Mutating a nanobody against a Vibrio ATPase

The target was an ATPase from Vibrio, and the sequence used may represent just one of its domains.

Target sequence: MNHRLIDINKAYNGVLMASFAELCQTTRSQNDYIEISREYHTVLLSELPQIDSNNDDAARRFIALVDEFYERNVCLIISAAVPLNELYVGERLSFEFQRCESRLTEMQSQDYLSREHLA

Starting nanobody (VHH) sequence: EVQLVESGGGLVQTGGSLRLSCTASGSTSDRLFRGWYRQVPGTQYELVAGIIRGSRTLYEDSVKGRFTISRDNAKNTLYLQMNSLKPEDTGMYYCAGQAGIFVEPSWGQGTQVTVSS

Structure prediction before any mutation:
Amino acid sequence: MNHRLIDINKAYNGVLMASFAELCQTTRSQNDYIEISREYHTVLLSELPQIDSNNDDAARRFIALVDEFYERNVCLIISAAVPLNELYVGERLSFEFQRCESRLTEMQSQDYLSREHLA
Amino acid sequence: EVQLVESGGGLVQTGGSLRLSCTASGSTSDRLFRGWYRQVPGTQYELVAGIIRGSRTLYEDSVKGRFTISRDNAKNTLYLQMNSLKPEDTGMYYCAGQAGIFVEPSWGQGTQVTVSS
Repeated sequence: MNHRLIDINKAYNGVLMASFAELCQTTRSQNDYIEISREYHTVLLSELPQIDSNNDDAARRFIALVDEFYERNVCLIISAAVPLNELYVGERLSFEFQRCESRLTEMQSQDYLSREHLA
Repeated sequence: EVQLVESGGGLVQTGGSLRLSCTASGSTSDRLFRGWYRQVPGTQYELVAGIIRGSRTLYEDSVKGRFTISRDNAKNTLYLQMNSLKPEDTGMYYCAGQAGIFVEPSWGQGTQVTVSS
């Protein structure tokens, strides 16, 4: 795993601040998101663009990121260009992205936000 | 629309203290994230301190122990108590808040903090 190649903007005692480009538009695997989800209880993700069919690789990575964060009760805070229901406008990942949207919606709930982080 | 207004900046000598306030036009008690950022012109914004869902606080390493973030939900106000100020703390300080994970952040217009030697 090439942890040293992760371009992280800022990290603070269990909080990671990083852009979408750094987390999802670089060469990363699900193992990278597992490691991030164990180390950080909160992630502030910036500059999430609307994702079209030209960016399905980034969409797959985002789906993997959300899956791993959801499993460990990571608090994910996103600055996005569009609302959640307009985030993915491609075709190939529409079913996968519906599940991702459902998880993101749950991750906003008070019940989810009150859970302990599972490192 | 929630509007954020910062106040409390000014000129202070090294070692002095300031308290910044950020008052919101609407309730912010359930906000997912509220925080203070700073910028020296020509540089990137830096997160100085934050409160996540009103229970967890975070601080940039260089201000930890000197700055304290707090809130008064009844007044819809976020505070940054800045003690033992140094010239490198000089910058424009902005408060920002995000009510949910897909809500555009609200930003204030900023308040200038200048620390003289």

Residues are numbered sequentially along each chain, not by an antibody scheme. The site on the target combined strand residues, including Y12, V15, T42, L44 and L76 through A80, with helical L104, Q108 and L113 and loop residues such as H41 and L84. The nanobody met this largely hydrophobic surface with all three CDR loops and part of its framework. All structures and outcomes described here were predicted by computer, and none was measured experimentally. Each trial mutated the best design so far, the incumbent, and was judged against it.

Trial 1 made I101V in CDR3, shortening an isoleucine that rested against target L76, L104 and Q108. The prediction was essentially unchanged, and the starting design stayed. The variant could not be placed reliably, so whether valine kept those contacts was unknown.

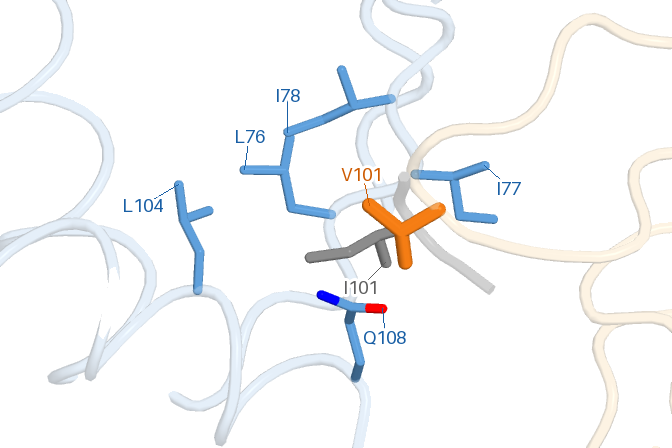
I101V near target L76, L104 and Q108, with the old side chain in gray, the new one in orange and target residues in blue. These views use one predicted model apiece and draw its polar contacts as dashes; some don't hold up in repeat predictions, and the text doesn't count them.

In trial 2, I52N put a polar amide in CDR2 where isoleucine had touched target T42. A predicted loss followed. There was no dependable pose to inspect, though asparagine may have been a poor substitute for a nonpolar contact.

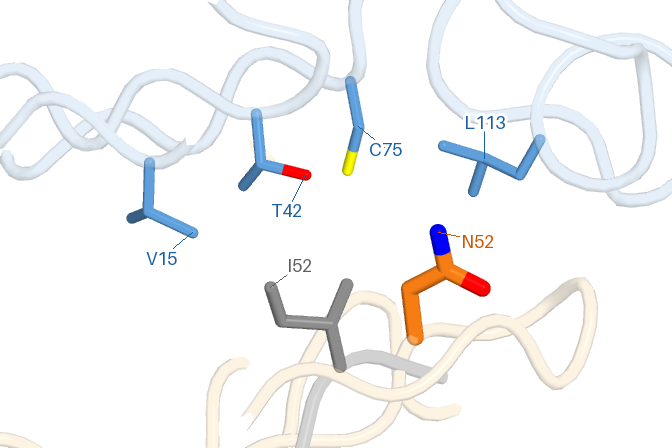
I52N with target V15, T42, C75 and L113.

Trial 3 tested F102L in CDR3, where the ring lay among target L48, I78, A80, L84, L87 and L104. Neither gain nor loss was predicted, and the mutation was not kept. Leucine no longer reached L48 or L104 but held the rest, while binder Y37 picked up target M17. The full aromatic ring therefore seemed dispensable.

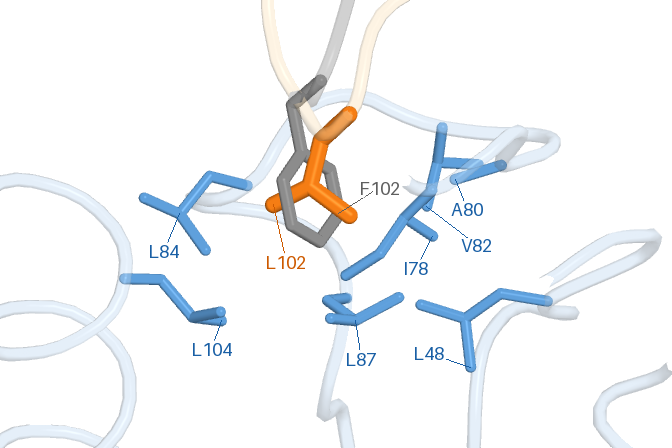
F102L among target L48, I78, A80, L84, L87 and L104.

Q98I, in trial 4, replaced a CDR3 glutamine that hydrogen-bonded to the backbone of target I78. It came out level with the incumbent, which remained. An isoleucine side chain cannot make that bond, and without a trustworthy pose it was unclear whether anything compensated.

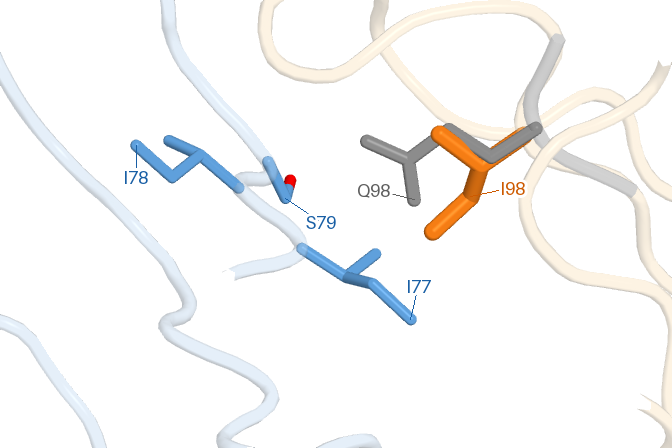
Q98I beside target I77, I78 and S79.

Trial 5 introduced R53I in CDR2, removing the charge from a residue that leaned on target L113. The prediction hardly moved, so arginine stayed. Isoleucine might have stood in for the nonpolar stem of arginine, but the variant's placement was too uncertain to tell.

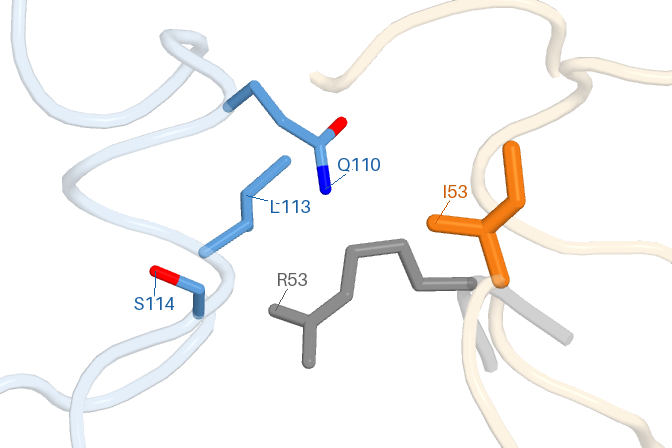
R53I laid onto the earlier design's pose, near target Q110, L113 and S114.

Trial 6 tried I52T at the isoleucine touching target T42. The result was a predicted loss, with no reliable pose. Threonine keeps the branched shape but is smaller and more polar, so this result and I52N together suggested a need for hydrophobic bulk.

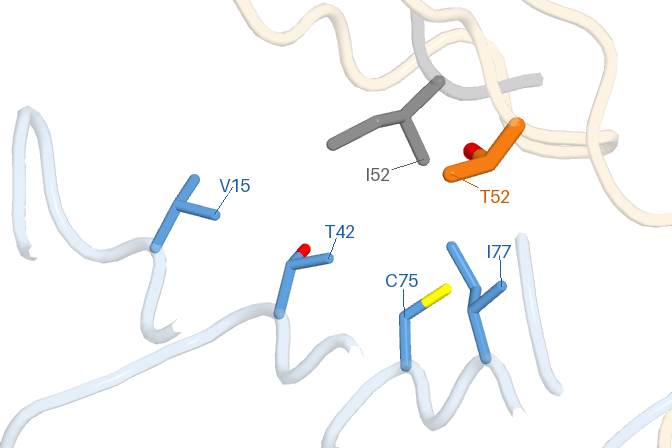
I52T with target V15, T42, C75 and I77.

In trial 7, R56V replaced a CDR2 arginine that both lay against target H41 and hydrogen-bonded to it. This brought a predicted gain, and the variant became the incumbent. Valine kept the contact with H41 without the bond. An exposed hydrogen bond competes with water, and a long side chain is costly to immobilize, so a compact residue may have made the contact more cheaply.

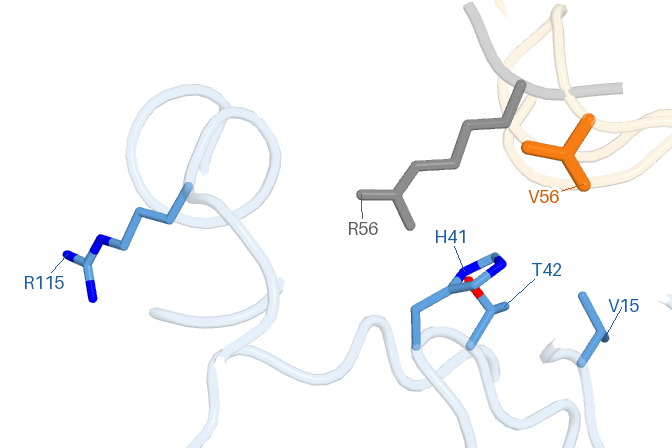
R56V near target V15, H41, T42 and R115.

Trial 8 made R53S. In the new incumbent, this arginine touched target L113 and also hydrogen-bonded to its backbone. The predicted loss was large. No convincing pose emerged, but serine was probably too short to supply either interaction.

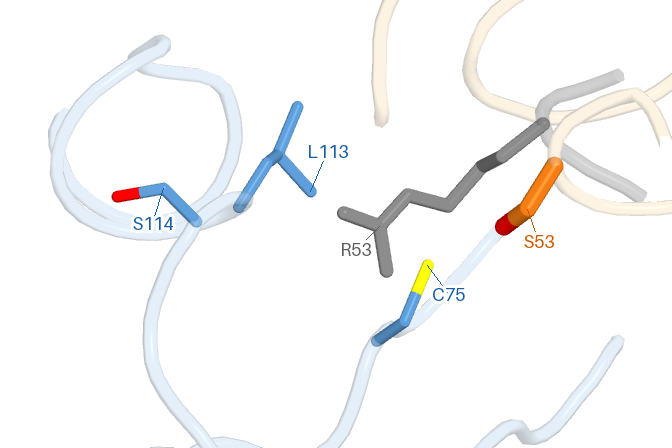
R53S with target C75, L113 and S114.

V103Y, in trial 9, enlarged a CDR3 residue that only grazed target I78. With no clear change predicted, it was set aside. Tyrosine merely brushed I78 and S79, while binder Q98 lost its packing against target I77, as did binder I101 against target I78. The ring apparently found no pocket to fill.

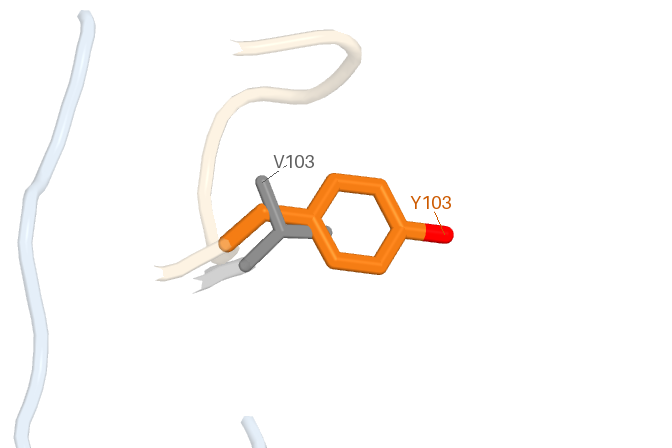
V103Y, with no target residue close enough to be drawn.

Trial 10 applied R53I to the incumbent carrying V56, removing the arginine that touched and hydrogen-bonded to target L113. This time it gave a predicted loss, again without a settled pose. The backbone bond, absent from the starting design, may explain why a formerly neutral mutation now had a cost. A result obtained in one background need not transfer to another.

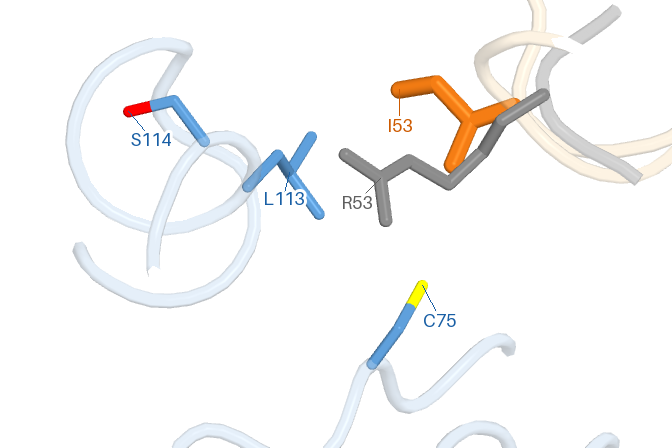
R53I with target C75, L113 and S114.

Trial 11 tested L58F at a CDR2 leucine then lying against target Y12 and V15. A gain was predicted, and F58 joined V56 in the incumbent. Phenylalanine kept both partners, and a backbone hydrogen bond appeared between binder framework residue L47 and target Y12, although binder I52 lost touch with target V15. The broad ring plausibly fitted Y12 better and held it in position for that bond.

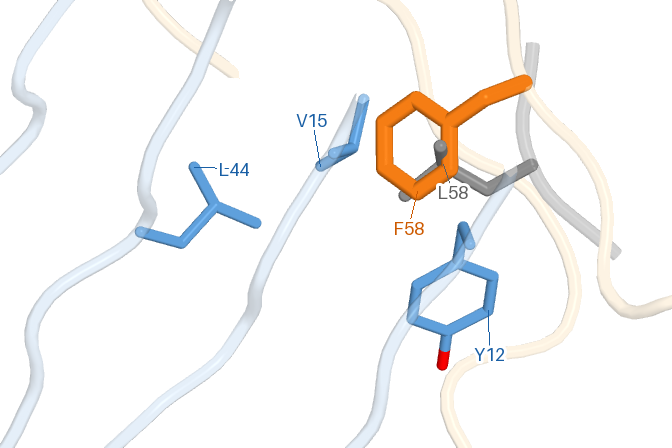
L58F beside target Y12, V15 and L44.

In trial 12, P105L replaced a CDR3 proline that sat against target S79. It produced a large predicted loss. Leucine made a backbone hydrogen bond with S79 and binder R31 bonded to target Q110, but binder L32 came away from target I77 and binder F102 from target L87. Proline's rigidity may have supported the surrounding packing, which the new bonds did not make up for.

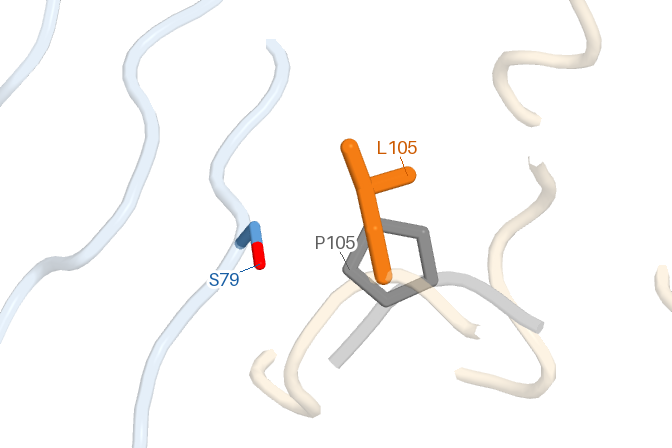
P105L next to target S79.

Trial 13 made F58V, shrinking the residue that spanned target Y12 and V15. The prediction was a loss. Valine reached only V15, and although binder I52 regained its own contact with V15, giving up Y12 appeared to matter more.

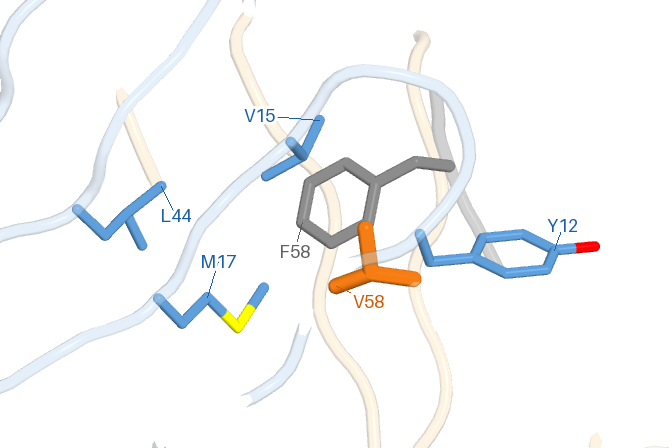
F58V with target Y12, V15, M17 and L44.

F58M, in trial 14, offered a flexible chain in place of the same ring on target Y12 and V15. It too ended in a predicted loss. Methionine touched both residues and binder I52 recovered V15, yet Y12 lost its bond with binder L47 and its contact with binder E60. Since leucine, valine and methionine all trailed phenylalanine, a flat aromatic face seemed to suit Y12 best.

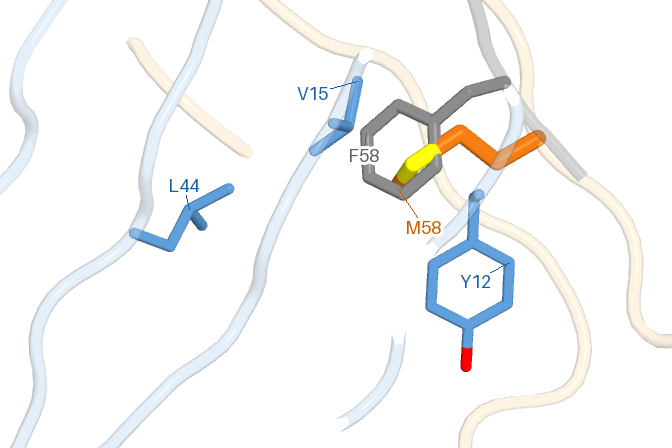
F58M with target Y12, V15 and L44.

Trial 15 introduced E104I at a CDR3 glutamate that skimmed target S79, A80 and A81. The predicted outcome was a tie, leaving the incumbent in place. Isoleucine made no lasting contact, though binder L32 gained one with target C75. This side chain probably contributed little to the interface.

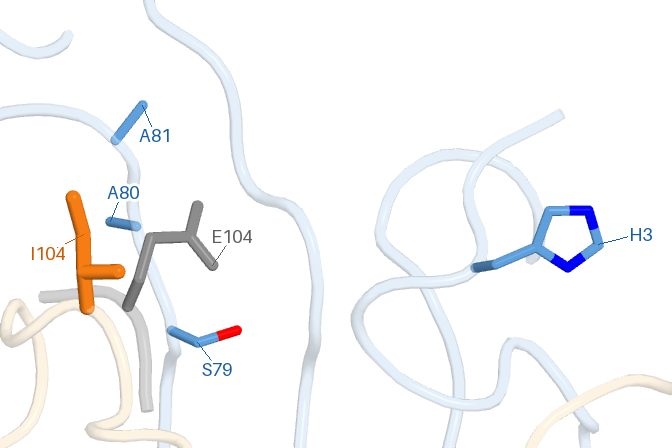
E104I near target H3, S79, A80 and A81.

Trial 16 returned to I52T, now alongside V56 and F58, with the isoleucine still against target T42. Here the predicted loss was large. The variant had no reliable pose to explain the steeper drop, but the direction agreed with both earlier polar replacements.

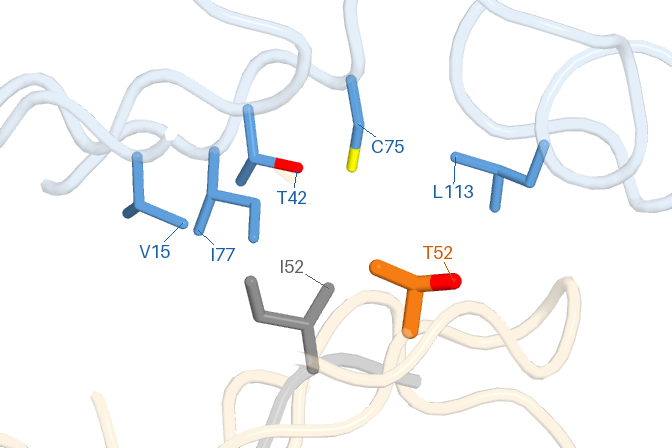
I52T among target V15, T42, C75, I77 and L113.

In trial 17, F102V cut back the ring nestled among target L48, I78, A80, L84, L87 and L104. It yielded a predicted gain and was carried forward. The pose shifted, and V102 formed backbone-to-backbone hydrogen bonds with target I78 and A80. Binder G100 also paired with the I78 backbone, while binder I101 gained packing against target L84 and a backbone hydrogen bond with target Q108. Valine favors an extended conformation and may have let CDR3 lie along the target strand as in a β-sheet. That reading would also fit the neutral F102L, since leucine is smaller than phenylalanine but lacks valine's branching next to the backbone.

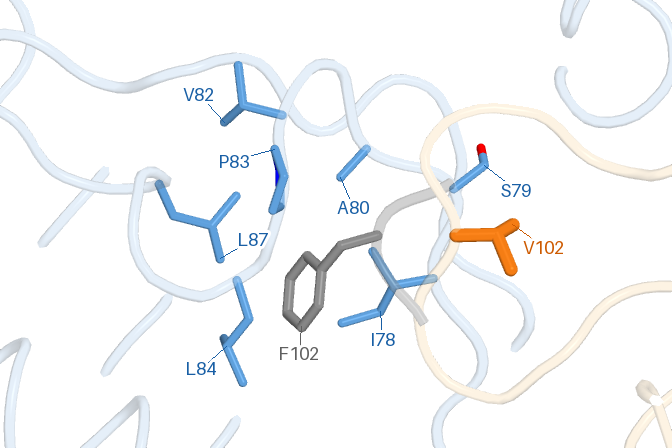
F102V with target I78, S79, A80, L84 and L87.

Trial 18 tested G54R at a CDR2 glycine with no persistent target contact. A loss was predicted, and glycine stayed. Arginine found no steady partner either, and the pose shifted. Binder E60 gained a hydrogen bond to target Y12, but binder L47 lost its own, and binder V103 parted from target A81. The loop may have depended on glycine's backbone freedom.

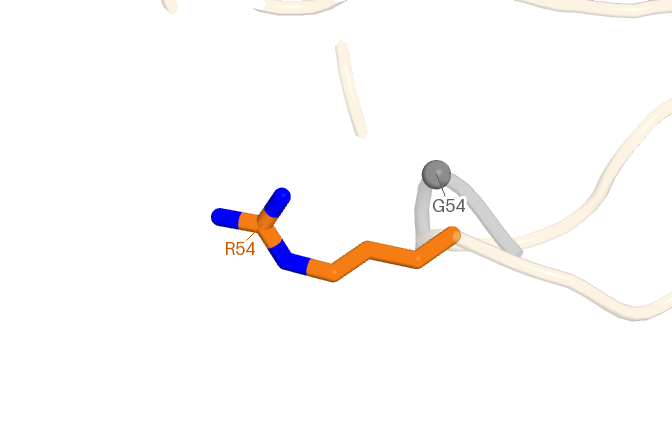
G54R, with no target residue near enough to be shown.

The best design overall was R56V/L58F/F102V, a large predicted gain over the start, with an interface modelled at moderate confidence.

Final sequence: EVQLVESGGGLVQTGGSLRLSCTASGSTSDRLFRGWYRQVPGTQYELVAGIIRGSVTFYEDSVKGRFTISRDNAKNTLYLQMNSLKPEDTGMYYCAGQAGIVVEPSWGQGTQVTVSS

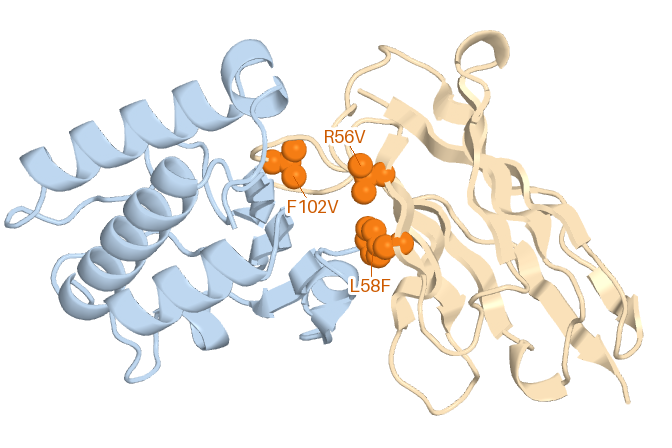
The final complex, with the target in pale blue, the binder in pale orange and the side chains of R56V/L58F/F102V as orange spheres.

Taken together, the predictions favored a binder whose CDR3 backbone paired with target I78 and A80 through G100 and V102, with a small β-branched side chain at 102. Around that pairing, binder Q98 bonded to the target I78 backbone, I101 lay against target I78, L84, L104 and Q108, and V103 covered target A81 through P83. At target Y12 and V15, they favored an aromatic residue at binder position 58, flanked by framework L47 and by E60, which formed a salt bridge with target K10. In the rest of CDR2, they preferred hydrophobic isoleucine at 52 against target T42, arginine at 53 to reach the backbone of target L113, and compact valine over arginine at 56.

The changes to avoid in the binder, according to the predictions, were small polar residues at 52, shorter replacements for R53, nonaromatic residues at 58, and swapping P105 or G54 for larger side chains that may reshape their loops. More hydrophobic surface at 103 or 104 brought no predicted benefit when tried. Overall, the modelled target seemed to reward backbone pairing and well-placed nonpolar groups more than side-chain size alone.